# Side-chain replacements in a nanobody designed against ribosomal protein uS9

The target was small ribosomal subunit protein uS9 from Planctomycetia.

Target sequence: MVAPKKDTLTGEALGTGRRKTSVARVRVRAGSGKVTINGRDLLHYFPRIEDQRNVLDALDLTGQREAVDVNIRVAGGGLTGQSGACKMGLARALISHNGELFGPLRDNNFLTRDSRMKERKKYGLRGARRGVQFSKR

Starting nanobody, numbered sequentially along the chain: QVQLVESGGGLVQAGDSLRLSCAASGRTSSLDAMGWFRQAPGKERERVASITLDSGRTDYADSVKGRFTISRDNAKRTLYLQMNTLKPEDTAVYYCAARDIDDKLYWGQGTQVTVSS

Predicted structure:
Amino acid sequence: MVAPKKDTLTGEALGTGRRKTSVARVRVRAGSGKVTINGRDLLHYFPRIEDQRNVLDALDLTGQREAVDVNIRVAGGGLTGQSGACKMGLARALISHNGELFGPLRDNNFLTRDSRMKERKKYGLRGARRGVQFSKR
Amino acid sequence: QVQLVESGGGLVQAGDSLRLSCAASGRTSSLDAMGWFRQAPGKERERVASITLDSGRTDYADSVKGRFTISRDNAKRTLYLQMNTLKPEDTAVYYCAARDIDDKLYWGQGTQVTVSS
């Protein structure tokens, strides 16, 4: 469950995302679909399509692509880690902006990190006894 | 470092107008939003109005919508608050605030506005 955060000065919806050493600070506000990252247009900052999709998928899923403007400050790590941090940060900022977006974003795993998913599988996927026999007699 | 200095406060009658100014100096190129807060005696400081410096998007507290207008002069790095139809409830110390790209907030020292009935 992500608690909503708003910027003290402007009221913009906030979200922070992390991936490896990358940290993304995301601001979302009502707008027309502008996405800027570290002062640059999305396509210029992330030239790889996979990284662009990490940013755009949450907007497309929630129908917000042309309803909001997104401003991201991201630092640390390489571009792939940064795009992952942006994905999580944007999902959290979208929920801060409109709480009704929580369900779709949760159901499509925008709120969990890959390492956290891996840890749950490690602890939750025990080797069940193979060949368990029914009690006889 | 950013310094913010407010001016234009004073004593006025209900229904009057005042224009507050906030001069920003120092490393102002990193600022990306500015705004006004106010604090009346015995009350918590509250946001009055804000403006984003990249897009000019404004936001206002419900109590001042339609009466107050925030604006800025890019060339002079000056923020304004035009306050029309002032009410005794608007009596407060008004503070200028600015946010830089690293989310650091800077505050002015405040200017007193007193509205008598």

All structures and binding effects here were computed, and only experiments could confirm them.

## Step 1: T52N

Binder T52, in CDR2, lay at the edge of contact with target T10 and E12. The computed reading of T52N was a probable loss in affinity. The asparagine only grazed target N71, and this marginal contact did not explain the loss.

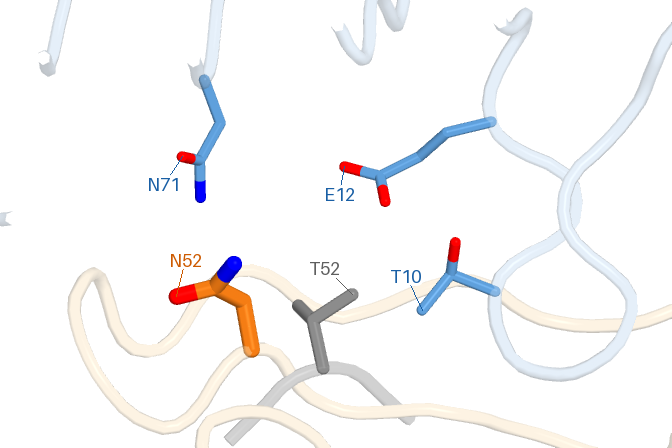
T52N is shown with target T10, E12 and N71, with the old side chain gray, the new one orange and target residues blue. The close-ups each come from a single predicted structure, whose polar contacts are dashed; the description keeps to bonds found in a majority of the models.

## Step 2: L105E

Binder L105, in CDR3, packed against target T8 and L9. With L105E, predicted binding went down. The glutamate kept contact with L9 and hydrogen-bonded to T8, but approached the negative target D7, while binder S50 lost its packing on L9. In this pose, trading a well-engaged leucine for a repelled charge was probably costly.

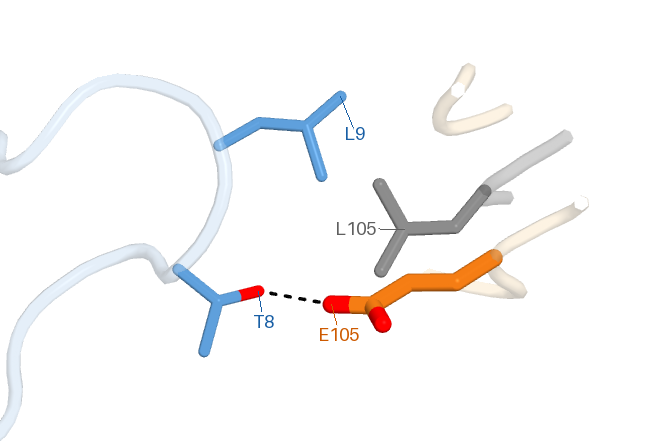
L105E is shown with target T8 and L9.

## Step 3: D103N

Binder D103, in CDR3, formed salt bridges with target R25 and R27, although it sat near target D7. D103N weakened the modelled interaction. The neutral amide retained just a hydrogen bond to R27, and binder S50 lost its bond to the target L9 backbone. The replacement apparently gave up charge pairing without supplying packing in return.

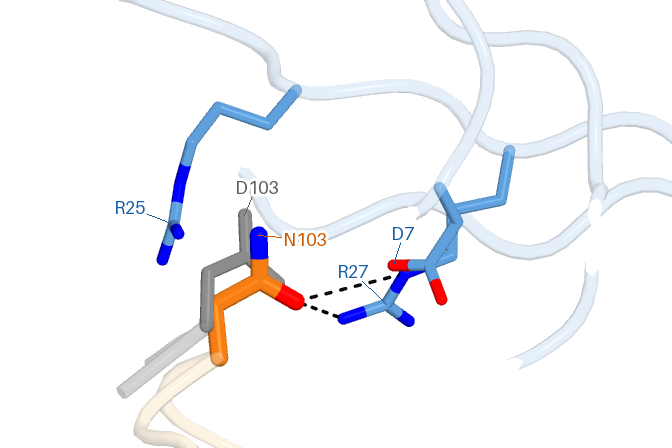
D103N is shown with target D7, R25 and R27.

## Step 4: T52N + D103W

In the current lead, still the starting design, binder T52 skimmed target T10 and E12, and binder D103 paired with target R25 and R27. The predicted interaction benefited from T52N + D103W, and this variant became the current lead.

W103 packed against target K5, L14, R25 and R27 and hydrogen-bonded to T16, while N52 hydrogen-bonded to target E12. The interface also rearranged: binder D32 and D54 gained salt bridges to target R27 and R73, respectively, and binder R99 lost its bridge to E12. Because T52N alone had been unfavorable, the tryptophan probably drove the gain, its broad ring covering leucine and the aliphatic stems of basic residues. It was not tested without N52.

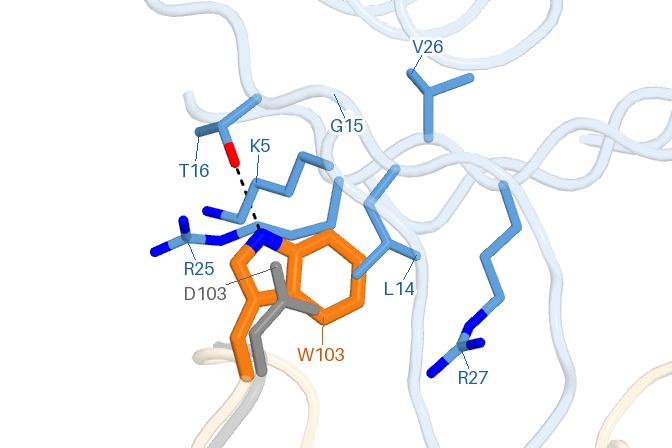
D103W is shown with target K5, L14, T16, R25 and R27, with the old binder laid onto the new pose.

## Step 5: L105E

In the rearranged interface, binder L105 only brushed target T8 and L9. Adding L105E was now predicted to make binding tighter, and the replacement was carried forward.

The glutamate itself made equally little contact. Elsewhere, binder W103 gained packing on target A3 and P4, and binder R47 exchanged packing on L9 for a hydrogen bond to the target T10 backbone. The benefit therefore seemed indirect. Unlike in step 2, the leucine had little packing to lose, which may explain the reversal.

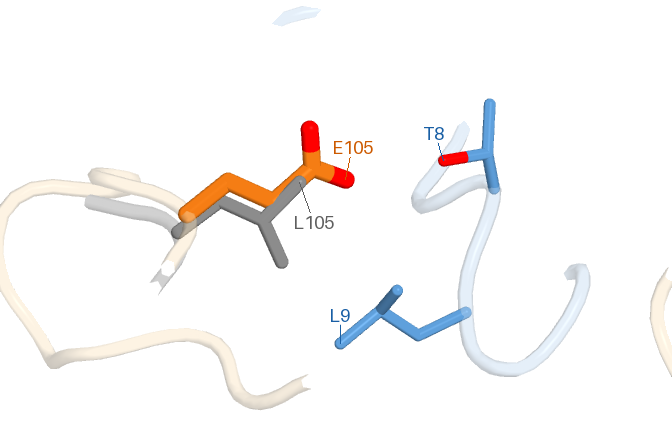
L105E is shown with target T8 and L9.

## Step 6: R99K

Binder R99, in CDR3, packed against target D7 and formed a salt bridge with it, while lying near the positive target R27. The estimate for R99K was a probable drop in affinity. Lysine preserved the bridge and added packing on target L9, but binder E105 now sat close to D7. That repulsion may have contributed, and positive charge alone evidently did not reproduce arginine's role.

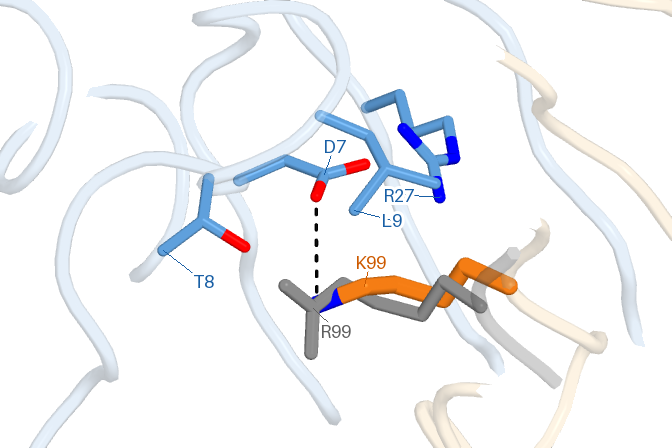
R99K is shown with target D7, T8, L9 and R27.

## Step 7: D102E

Binder D102, in CDR3, formed a salt bridge with target R25. With D102E, predicted binding stayed about level, and the current lead was retained. The longer acid scarcely reached R25, suggesting that this bridge contributed little.

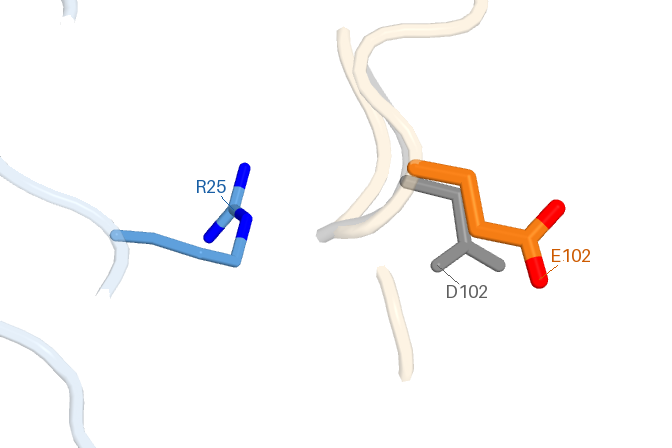
D102E is shown with target R25.

## Step 8: S50I + N52F

Binder S50, in CDR2, hydrogen-bonded to the target L9 backbone and packed against T10. Binder N52 hydrogen-bonded to target E12 and N71. S50I + N52F greatly weakened the computed interaction.

I50 packed against target L9 and T10, and F52 against T10, E12 and R29, but neither side chain could form the original hydrogen bonds. Added nonpolar contact apparently did not repay their loss, although the two replacements could not be judged separately.

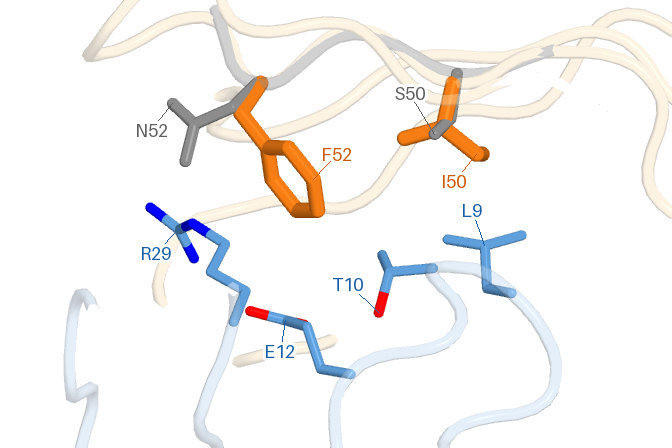
S50I + N52F is shown with target L9, T10, E12 and R29, with the old binder laid onto the new pose.

## Step 9: S50T

Binder S50 rested against target T10, hydrogen-bonded to the L9 backbone. The predicted interaction suffered severely with S50T, and no reliable binding arrangement emerged. Threonine retains the hydroxyl but adds a methyl group, so the site may have had no room for a branched side chain.

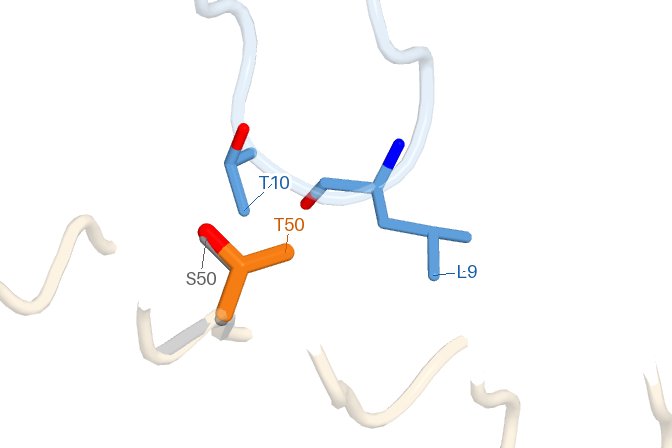
S50T is shown with target L9 and T10, with the variant laid onto the earlier design's pose.

## Step 10: K104L

Binder K104, in CDR3, made only glancing contact with target M1. Adding K104L made essentially no difference to expected binding, and it was not adopted. The leucine had no persistent target contact, consistent with a peripheral position.

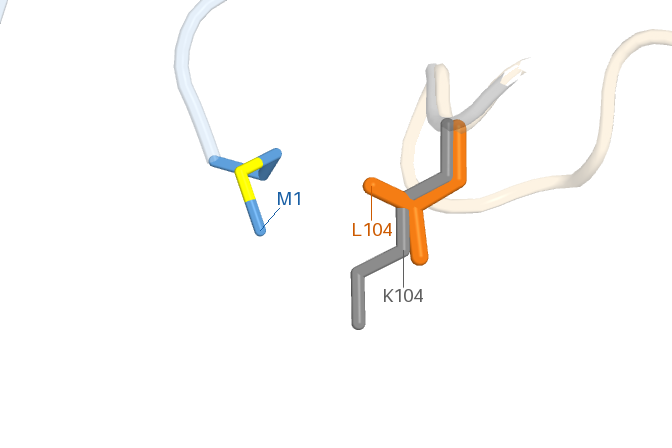
K104L is shown with target M1.

## Step 11: N52K

Binder N52 packed against target E12 and hydrogen-bonded to both E12 and N71. The computed reading of N52K was a probable large loss in affinity, and the complex could not be modelled with confidence. Although lysine could in principle pair with E12, it is longer, cannot accept hydrogen bonds and might have been repelled by target R27 and R29.

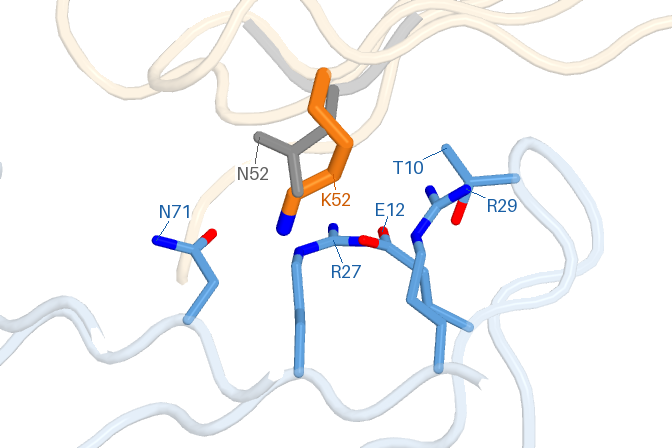
N52K is shown with target E12, R27, R29 and N71, with the variant laid onto the earlier design's pose.

## Step 12: A33E + R99A

Binder A33, in CDR1, lightly touched target D7, L9, T10 and R27, while binder R99 formed its salt bridge with D7. With A33E + R99A, predicted binding fell sharply, leaving no dependable pose. The pair removed the partner of D7 and introduced an acid near it, and either change could have been responsible.

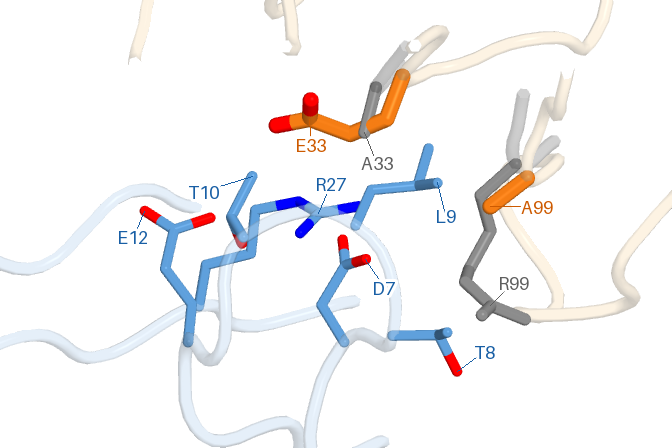
A33E + R99A is shown with target D7, L9, T10 and R27.

## Step 13: W103Y

Binder W103 packed against target M1, A3, P4, L14 and R25 and hydrogen-bonded to T16. W103Y substantially weakened the modelled interaction. Tyrosine kept L14 and R25 but lost the T16 bond and the contacts with the target's N-terminus. Its smaller ring probably could not span that loop and the neighboring strands.

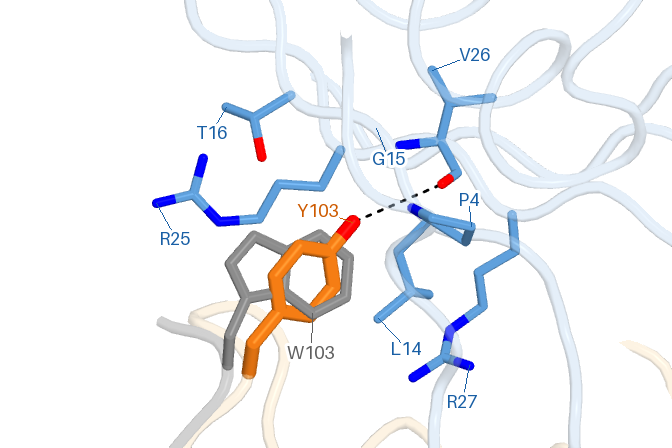
W103Y is shown with target P4, L14, T16 and R25.

## Step 14: R99Y

Binder R99 lay against target D7, paired with its charge, and close to target R27. The computed interaction suffered heavily with R99Y, and the binder's placement became uncertain. Tyrosine could not form the salt bridge, and its rigid ring may have fitted poorly. Together with step 6, this suggested a need for arginine's shape as well as its charge.

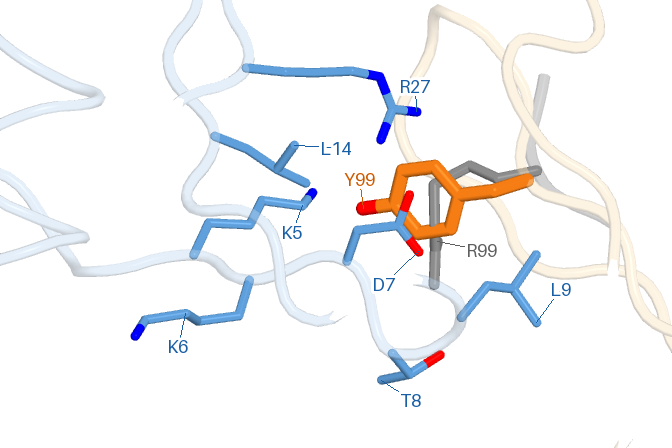
R99Y is shown with target D7, T8, L9 and R27.

## Step 15: R57Y

Binder R57, in CDR2, formed a salt bridge with target D69 but packed against the similarly charged target R29. Adding R57Y was predicted to tighten binding, and the variant became the current lead.

Tyrosine kept the packing on R29 without the repulsion, as expected of an aromatic ring beside an arginine. The backbones of binder S29 and L31 also gained hydrogen bonds to target R73. These changes apparently outweighed the loss of the D69 bridge and of one between binder D59 and target R29.

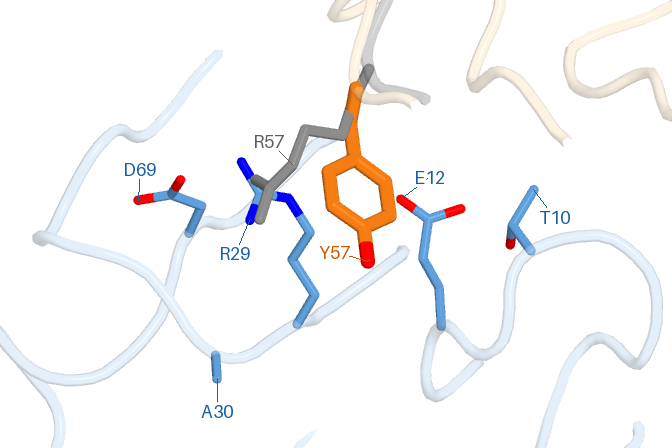
R57Y is shown with target R29 and D69.

## Step 16: A98I + I101T

In CDR3, binder A98 made faint contact with target L9, while binder I101 packed against target R25 and R73 and bonded to R25 through its backbone. The estimate for A98I + I101T was a probable loss in affinity.

I98 remained at the margin of L9, T101 made no lasting contact, and binder S29 and L31 lost their bonds to target R73. Lost packing at position 101 was a plausible cause, though it was not isolated.

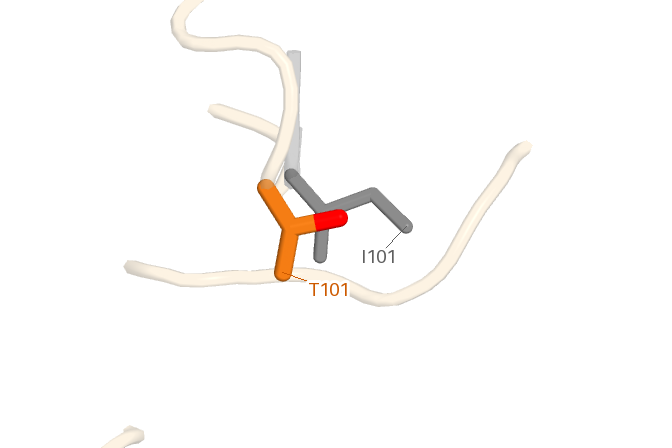
I101T is shown with the old binder laid onto the new pose and no target residue close enough to be drawn.

## Step 17: D32N + S50E

Binder D32, in CDR1, formed a salt bridge with target R27, and binder S50 hydrogen-bonded to the target L9 backbone. With D32N + S50E, predicted binding went down steeply, and no credible pose was obtained. Neutralizing D32 and crowding position 50 could each have contributed, the latter in keeping with step 9.

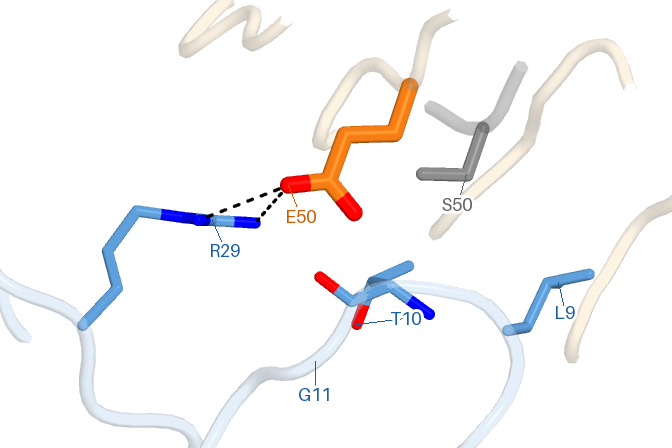
S50E is shown with target L9, T10, G11 and R29.

## Final design

The best design carried T52N + R57Y + D103W + L105E. It was predicted to bind far better than the starting nanobody, with a confidently modelled interface.

Final sequence: QVQLVESGGGLVQAGDSLRLSCAASGRTSSLDAMGWFRQAPGKERERVASINLDSGYTDYADSVKGRFTISRDNAKRTLYLQMNTLKPEDTAVYYCAARDIDWKEYWGQGTQVTVSS

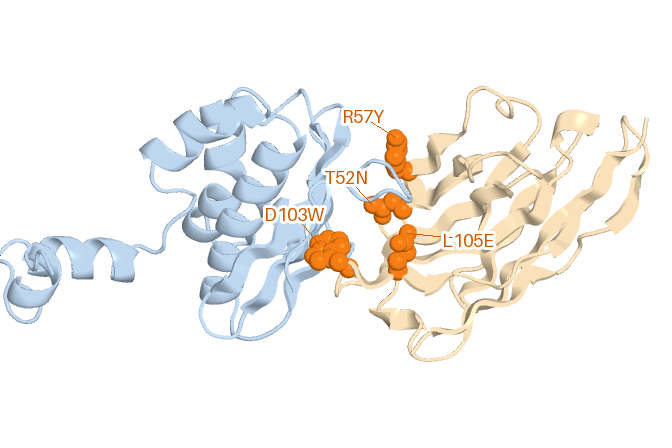
The final complex is shown with the target pale blue, the binder pale orange and the side chains that differ from the start as orange spheres.

## What the predictions favored against uS9

The predictions favored a binder that held both the target's N-terminal loop and its arginine-rich strands. Along the loop, binder F37, R47 and A97 packed around target L9. Binder position 50 favored a small serine bonded to the L9 backbone, position 99 an arginine paired with target D7, and position 52, once W103 was present, an asparagine bonded to target E12 and N71.

On the strands, broad packing mattered alongside charge. The models favored tryptophan at binder position 103, reaching from target A3 and P4 to L14, T16 and R25, and tyrosine at position 57 against target R29. Binder I101 covered target R25 and R73, and binder D32 and D54 paired with target R27 and R73, although these roles were not tested singly. Binder positions 102 and 104 tolerated the replacements tried, while glutamate at 105 helped only after the interface had rearranged.

The predictions argued against enlarging binder S50, shrinking W103, replacing R99, putting lysine at position 52 or keeping a positive charge at position 57 beside target R29. Even conservative replacements were unfavorable at the closely fitted positions.